Side-chain replacements in a minibinder against a Thermaceae nucleotidyltransferase domain

A tryptophan on a helix was the most distinctive residue of the site on the target, a nucleotidyltransferase domain-containing protein from Thermaceae. All structures and binding effects described here were inferred by computation, not observed in experiments.

Target sequence: MGWLEAVRERLGAMGVERVYLFGSHARGTATRRSDLDLLVLWETDLPPLERIGQVLWALRDLPFAVEAVILTPQEFANRRELPFLRGVMKEAKLIYECGETAA

Starting 90-residue binder: NKKEELEEIKLPLRLFMYPNGEFVVAADKALEKEIKKAKSPKEVAKIMKKKIKKVFKNVKYISESYEKEKYDGDEYWIIRLNYTLKKPKQ

A model of the two together, with the target as the first chain:
Amino acid sequence: MGWLEAVRERLGAMGVERVYLFGSHARGTATRRSDLDLLVLWETDLPPLERIGQVLWALRDLPFAVEAVILTPQEFANRRELPFLRGVMKEAKLIYECGETAA
Amino acid sequence: NKKEELEEIKLPLRLFMYPNGEFVVAADKALEKEIKKAKSPKEVAKIMKKKIKKVFKNVKYISESYEKEKYDGDEYWIIRLNYTLKKPKQ
Repeated sequence: MGWLEAVRERLGAMGVERVYLFGSHARGTATRRSDLDLLVLWETDLPPLERIGQVLWALRDLPFAVEAVILTPQEFANRRELPFLRGVMKEAKLIYECGETAA
Repeated sequence: NKKEELEEIKLPLRLFMYPNGEFVVAADKALEKEIKKAKSPKEVAKIMKKKIKKVFKNVKYISESYEKEKYDGDEYWIIRLNYTLKKPKQ
């Protein structure tokens, strides 16, 4: 099972809504030294830093340094017009989407 | 408490600071408001270090680094703060 399926399975088990790749892995220019850049949409009451801790722990054995941006769907909607997320979404590739919307 | 087994896991925070004061994506609104008052990436890092210690009880600071990156044609400071991170509580 490759790293992509591990990301999908593990973050999906946490109940996240969506996971996007961005950065070099989304562009197809990644090397073995490239960070794995993820944008995670997660309906959660956790403070932002605790979200990062949970995701990094879940993915700790992958062969990448993982950098994650983790927002609730509402936070994403509120911030998507800012330069960072505009840039991210130009290259982002959706790699996981939950079929469920339960809280 | 017993001595916990620690795994060193980098906690890479992508913190952005425009010269024009546009706010950082990776923080809650109260923290973003505080960060917008900062006048340098080092001030942002100082604010975030205080917040990280409040949020994560069992972390140890290792290092920090700064670089500029472009997103959608605009330049940002990227601040990476590295800590030893214990297993998150359930």

That tryptophan, target Trp57, shared its helix with Pro48, Leu49, Ile52 and Leu56, and Arg60 lay just beyond. The target also presented Asp37 and Glu67 on strands, and a largely helical stretch from Arg79 to Lys90. Each mutant of the binder was made from the best design so far, the incumbent, and compared with it.

1. The replacement p.Leu11Ile altered a first-strand leucine that grazed target Ile52 and Leu56. The mutant ranked about the same and was not kept. Binder Ile11 found no steady partner and binder Glu7 lost target Trp57 and Arg60, apparently at little cost in this design.

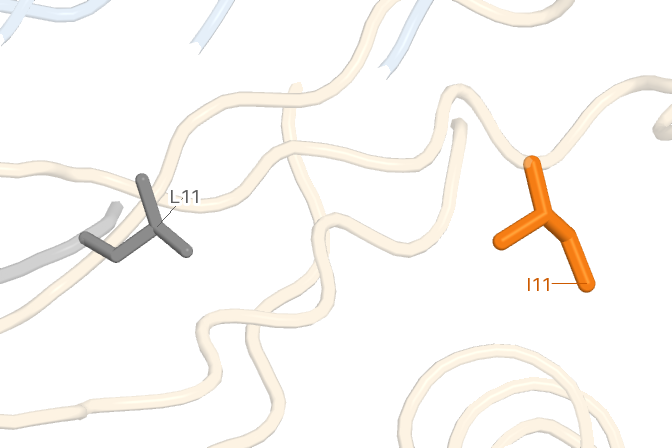
In p.Leu11Ile, with the old binder laid onto the new pose, the old side chain is gray and the new one orange; target residues, elsewhere blue, are too distant to draw. Dashes in these pictures mark polar contacts in a single prediction; the text goes by what most predictions agree on, which may be fewer bonds.

2. In p.Asp28Tyr + p.Ile52Tyr, the old loop aspartate had rested on target Pro48, and the second-helix isoleucine on target Leu49. This mutant came out behind in the prediction. It could not be placed reliably; either ring may have been too bulky.

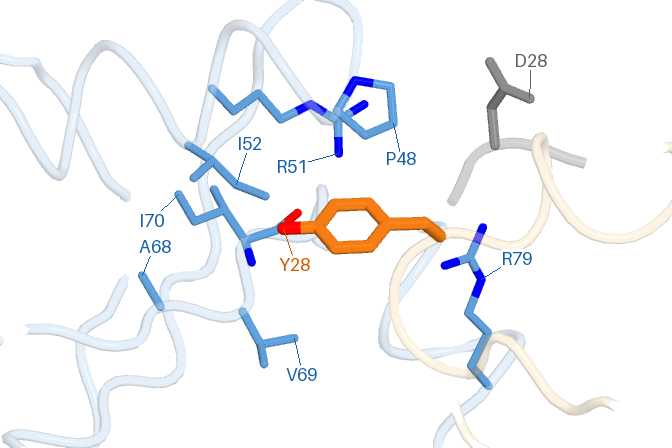
Shown on the earlier pose is p.Asp28Tyr, with target residues including Pro48, Ile52 and Arg79.

3. The pair p.Leu13Ile + p.Asp28Asn changed a first-strand leucine lying against target Leu49 and the aspartate beside target Pro48. The modelled interface deteriorated. No dependable pose emerged, and this mutant alone could not separate altered shape from lost charge.

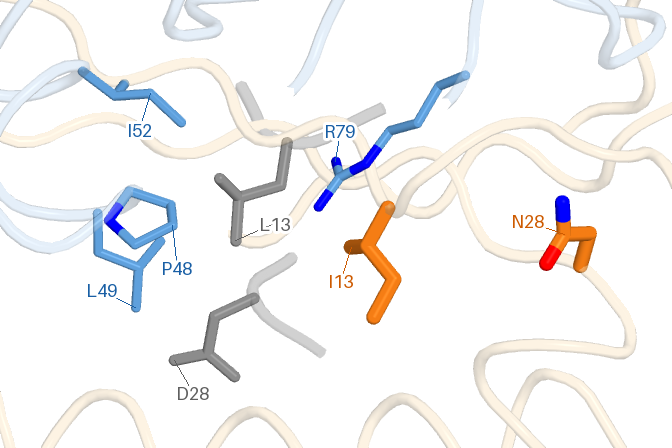
Both p.Leu13Ile and p.Asp28Asn appear on the earlier pose, with target Pro48, Leu49, Ile52 and Arg79.

4. With p.Tyr18Phe + p.Phe56Gly, a first-strand tyrosine touching target Pro83 lost its hydroxyl, and a loop residue covering target Leu49, Glu50 and Gly53 lost its side chain. The mutant ranked worse. Its placement was uncertain; removing the ring plausibly cost hydrophobic packing, but the hydroxyl may also have mattered.

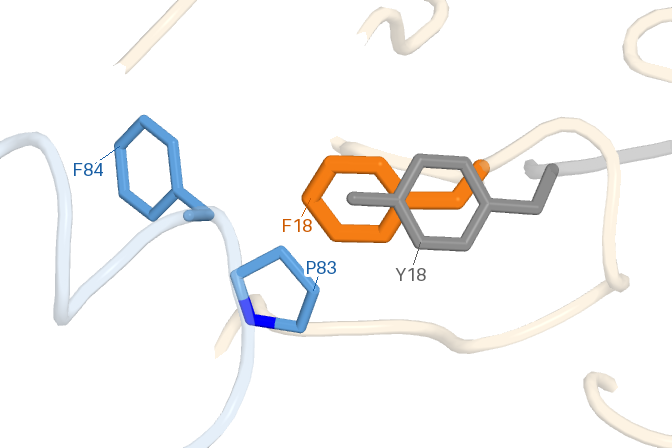
The replacement p.Tyr18Phe is shown with target Pro83 and Phe84.

5. The replacement p.Tyr71Phe took the hydroxyl from a third-strand ring that leaned on target Phe84. The prediction was essentially level, so the incumbent stayed. The new ring kept that contact, suggesting the hydroxyl was dispensable.

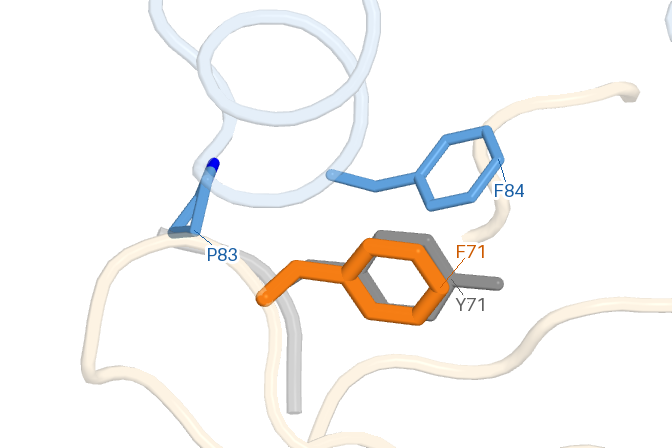
Target Pro83 and Phe84 accompany p.Tyr71Phe.

6. The mutant p.Asp28Asn + p.Tyr71Asp changed the residues touching target Pro48 and Phe84, respectively. It fell behind in the prediction. Without a trustworthy pose, contacts could not show which replacement was responsible.

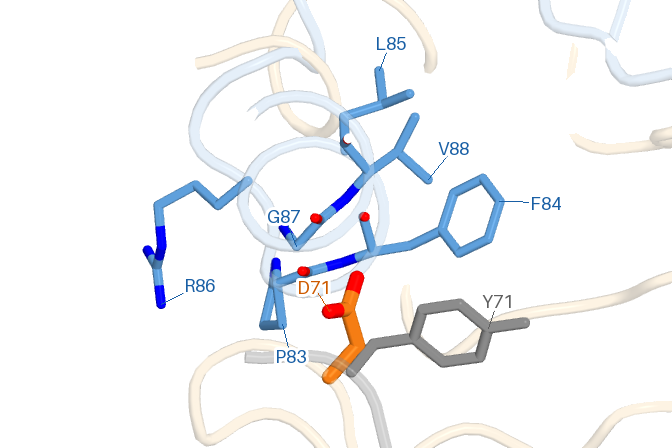
Here p.Tyr71Asp is laid onto the earlier pose, beside target Pro83 through Val88.

7. In p.Phe56Tyr, a hydroxyl was added to the loop ring over target Leu49, Glu50 and Gly53. The ranking hardly moved, and phenylalanine stayed. The tyrosine still met target Leu49 and hydrogen-bonded to the backbone of Leu49 and Gly53, perhaps only repaying the cost of taking its hydroxyl out of water.

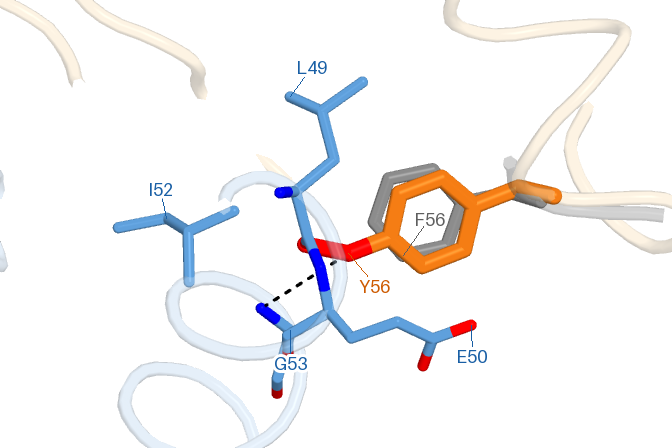
The replacement p.Phe56Tyr appears with target Leu49, Glu50, Ile52 and Gly53.

8. On its own, p.Leu13Ile reshaped the first-strand side chain against target Leu49. The modelled interface improved greatly, and this mutant became the incumbent. Binder Ile13 reached both Leu49 and Ile52 of the target, while binder Phe16 gained target Val69 and binder Tyr18 gained target Leu82. Isoleucine branches close to the backbone, which suits strands and probably fitted this patch more snugly. The contrast with mutant 3 implicated p.Asp28Asn in that setback, although binder Asp28 no longer rested on target Pro48 here.

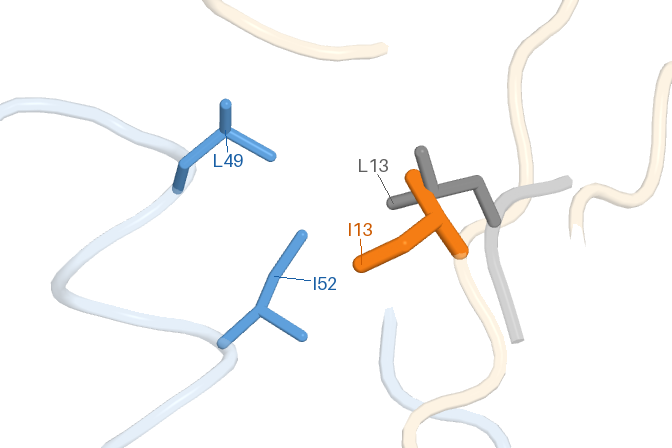
Target Leu49 and Ile52 are drawn beside p.Leu13Ile.

9. The replacement p.Ala26Leu enlarged a loop residue in faint contact with target Pro48, Leu71, Glu75 and Arg79. The mutant ranked far worse. Leucine only brushed target Pro48 and Arg79, and packing elsewhere on target Val69, Leu82 and Arg86 was lost, so its bulk may have nudged the binder out of position.

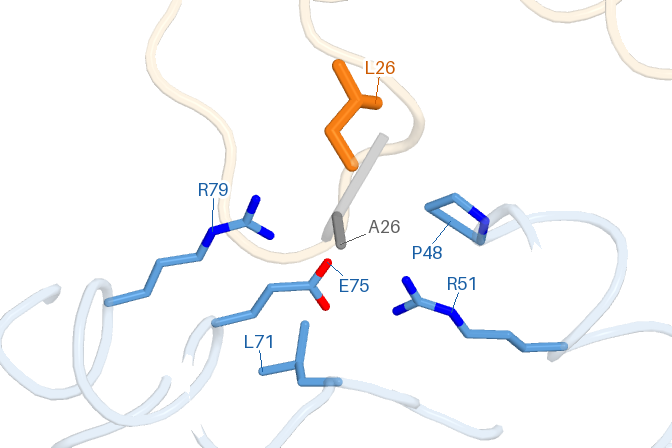
Around p.Ala26Leu are target Pro48, Arg51, Leu71, Glu75 and Arg79.

10. With p.Ile9Val, a first-strand side chain lying on target Trp57 and Arg60 was shortened by one carbon. The prediction put this mutant far behind. Valine kept the same partners, so the contacts did not explain the drop; looser packing against the tryptophan was one possibility.

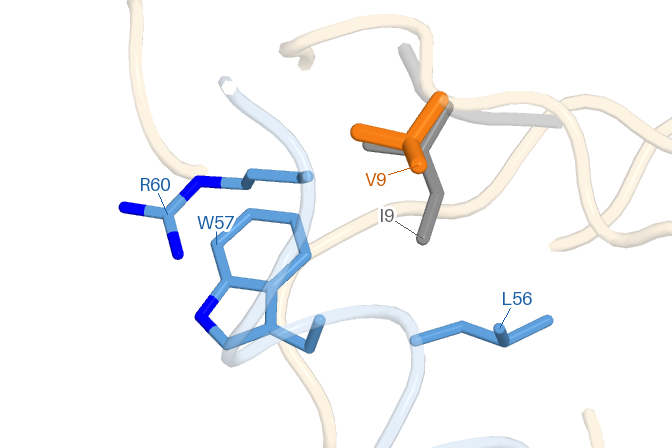
The replacement p.Ile9Val is shown with target Leu56, Trp57 and Arg60.

11. In p.Glu7Tyr, a ring replaced the first-strand glutamate that lay against target Trp57 and formed a salt bridge with target Arg60. The modelled interface deteriorated sharply. Tyrosine retained the tryptophan contact but not the bridge, and distant contacts with target Val69, Arg79 and Leu85 were lost. Since mutant 1 had shed the bridge harmlessly, the wider disturbance probably contributed.

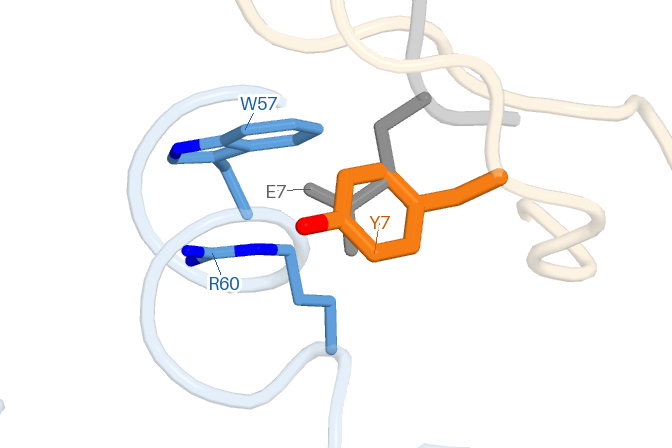
Target Trp57 and Arg60 appear with p.Glu7Tyr.

12. The replacement p.Leu11Tyr changed a first-strand leucine that now rested on target Leu56. This mutant came out far behind in the prediction. Tyrosine made no lasting contact, and the binder shifted, parting its Ile9 from target Trp57 and its Ile13 from target Leu49. Isoleucine had earlier been tolerated here without contacts, which pointed to the ring's size.

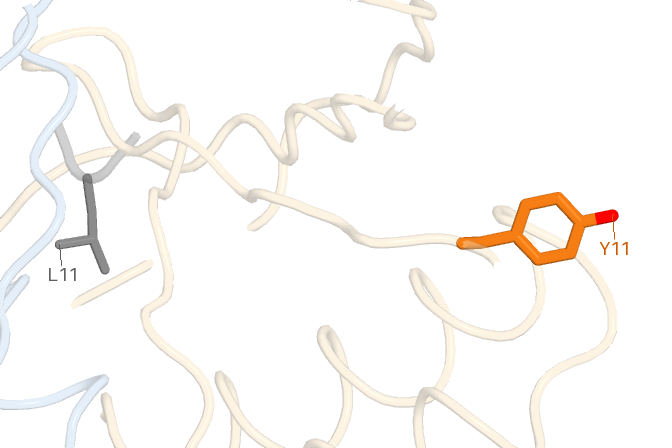
For p.Leu11Tyr, the old binder is laid onto the new pose, with no target residue near enough to draw.

13. The pair p.Glu7Trp + p.Glu22Lys replaced the partner of target Trp57 and Arg60, and a second-strand glutamate that skimmed target Leu82. It ranked far worse. No reliable pose was found; losing both acids and adding a lysine may have suited this arginine-bearing surface poorly.

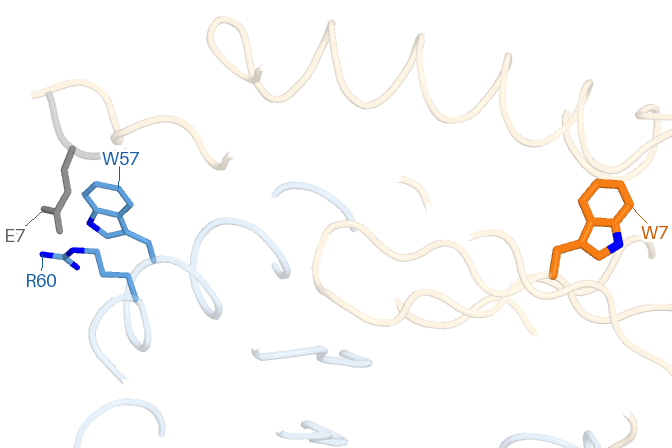
On the earlier pose, p.Glu7Trp is shown with target Trp57 and Arg60.

14. The replacement p.Arg14His removed a first-strand arginine that formed salt bridges with target Asp37 and Glu67. The modelled interface was about as good as before, and arginine stayed. Histidine lay against target Glu67 and hydrogen-bonded to it, which may have offset the lost bridges.

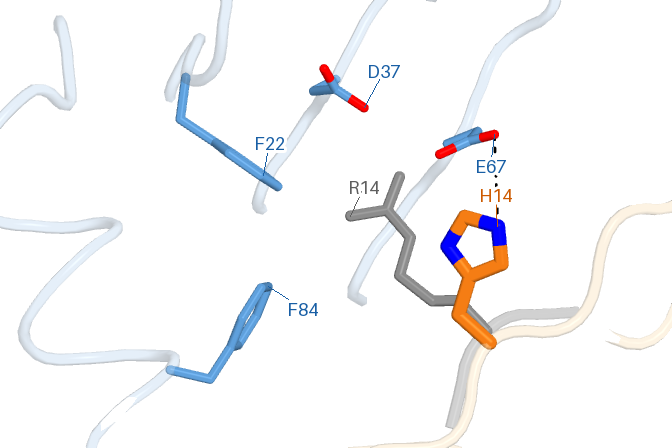
Target Phe22, Asp37, Glu67 and Phe84 surround p.Arg14His.

15. In p.Phe16Val + p.Ala27Pro, the first-strand phenylalanine had touched target Val69 and Phe84, while the loop alanine had scarcely reached target Pro48. The mutant came out ahead in the prediction and became the incumbent. Valine kept target Phe84, which binder Ile78 now also met, and proline grazed target Pro48 and Arg79. Valine's preference for strands or a stiffer loop could have helped, but neither replacement was tested alone.

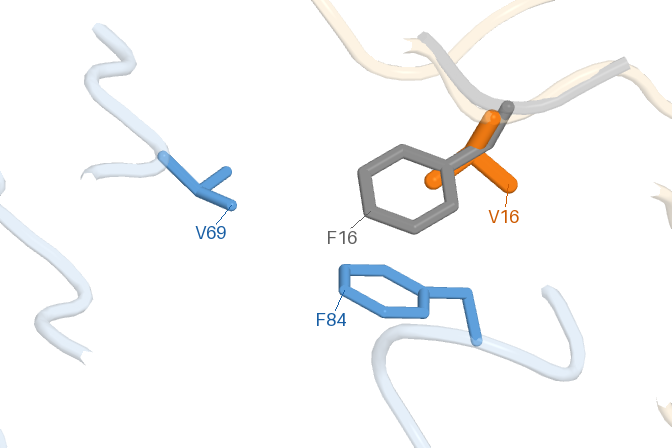
The replacement p.Phe16Val appears with target Val69 and Phe84.

16. With p.Arg80Met, the fourth strand gave up an arginine that packed against target Glu67 and paired with its charge. The mutant ranked level with the incumbent and was set aside. Methionine hardly reached the glutamate, suggesting that this bridge was expendable, perhaps because binder Arg14 also served that acid.

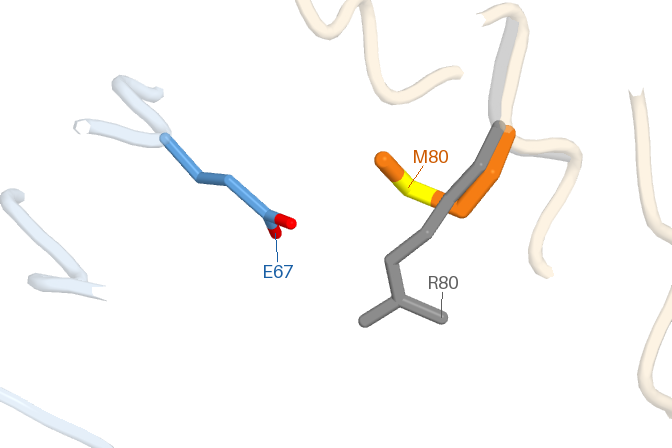
Target Glu67 is drawn with p.Arg80Met.

17. The mutant p.Ala26Gly + p.Tyr71Glu altered the loop alanine, now against target Pro48, and the third-strand tyrosine, now on target Pro83, Arg86, Gly87 and Lys90. Little changed in the prediction, and the incumbent remained. Glycine made only glancing contacts. Glutamate kept target Pro83 and Gly87, made a backbone hydrogen bond to target Arg86 and, like binder Asp72, formed a salt bridge with target Lys90. Charge pairing may have balanced lost packing.

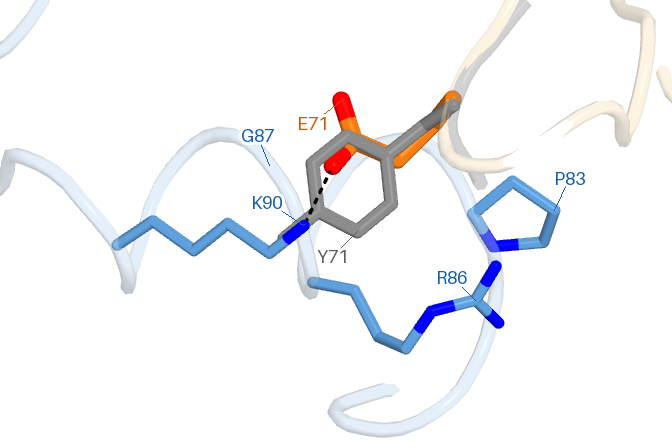
Beside p.Tyr71Glu are target Pro83, Arg86, Gly87 and Lys90.

18. The replacement p.Lys51Gln neutralized a second-helix lysine lying along target Leu49. The ranking was much the same, so lysine stayed. Glutamine preserved the contact, which probably depended on the side chain's carbons more than its charge.

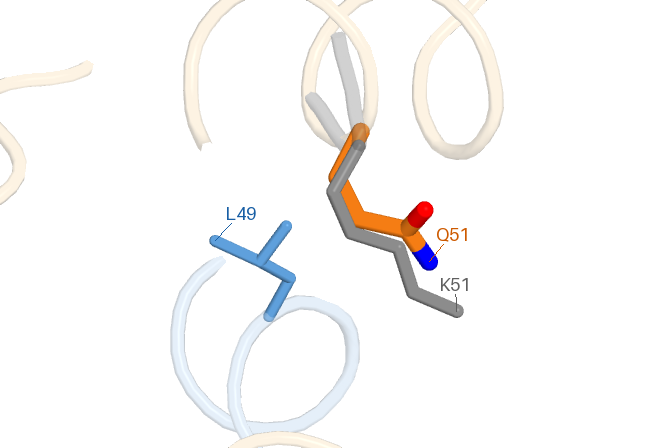
The replacement p.Lys51Gln is shown with target Leu49.

19. In p.Val25Gly + p.Asp74Glu, the loop valine had made a backbone hydrogen bond to target Arg79, and the fourth-strand aspartate had touched target Pro83 and paired with target Arg86. The modelled interface improved, and both replacements were kept. Glycine only brushed target Leu71, binder Val24 gained packing on target Arg79, and glutamate retained the aspartate's partners. A more flexible loop or a longer acid could have been responsible; their effects were not separated.

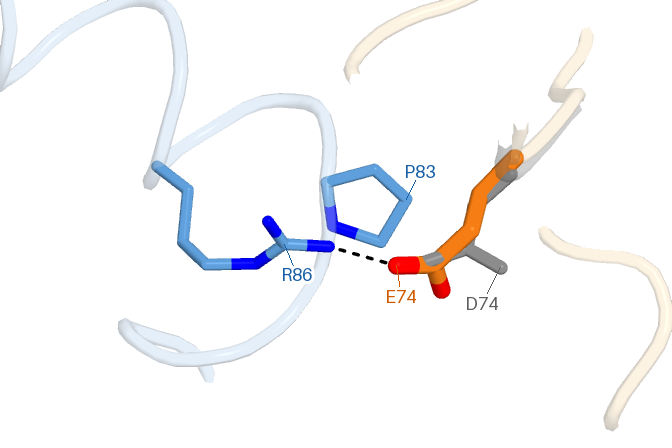
Target Pro83 and Arg86 accompany p.Asp74Glu.

The best design overall was mutant 19, which carried p.Leu13Ile + p.Phe16Val + p.Val25Gly + p.Ala27Pro + p.Asp74Glu. It ranked far better than the start, and its interface was predicted with confidence.

Final sequence: NKKEELEEIKLPIRLVMYPNGEFVGAPDKALEKEIKKAKSPKEVAKIMKKKIKKVFKNVKYISESYEKEKYDGEEYWIIRLNYTLKKPKQ

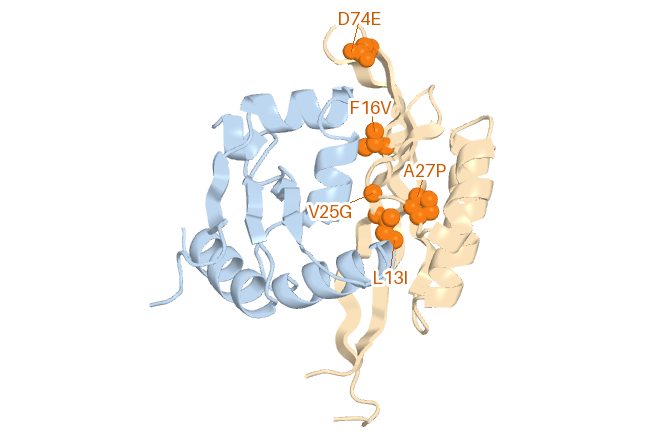
The whole final complex shows the target in pale blue and the binder in pale orange, with side chains that differ from the start as orange spheres.

Above all, the predictions favored closely fitted aliphatic side chains on the binder's first strand: isoleucine at 13 against target Leu49 and Ile52, and isoleucine at 9 against target Trp57 and Arg60. Even leucine at 13 or valine at 9 ranked far worse. Beside them, glutamate was preferred at binder position 7, facing target Arg60. The binder's second helix and a ring at 56, either phenylalanine or tyrosine, completed the cover over target Leu49.

Around target Pro83 and Phe84, the favored design used binder Val16, Tyr18, Tyr76 and Ile78 for packing, with acids at 72 and 74 facing target Arg86. Binder Val16 with Pro27, and Gly25 with Glu74, were supported only as pairs. There was more latitude at binder positions 14, 51, 71 and 80, where histidine, glutamine, phenylalanine and methionine, respectively, were tolerated in separate mutants.

The predictions argued against a ring at binder position 7 or 11, a bulky residue at 26, and the replacement of binder Asp28, which accompanied a worse ranking every time, though always alongside another change. Overall, they favored a precise fit against the target's hydrophobic helix over simply adding bulk or hydrogen bonds.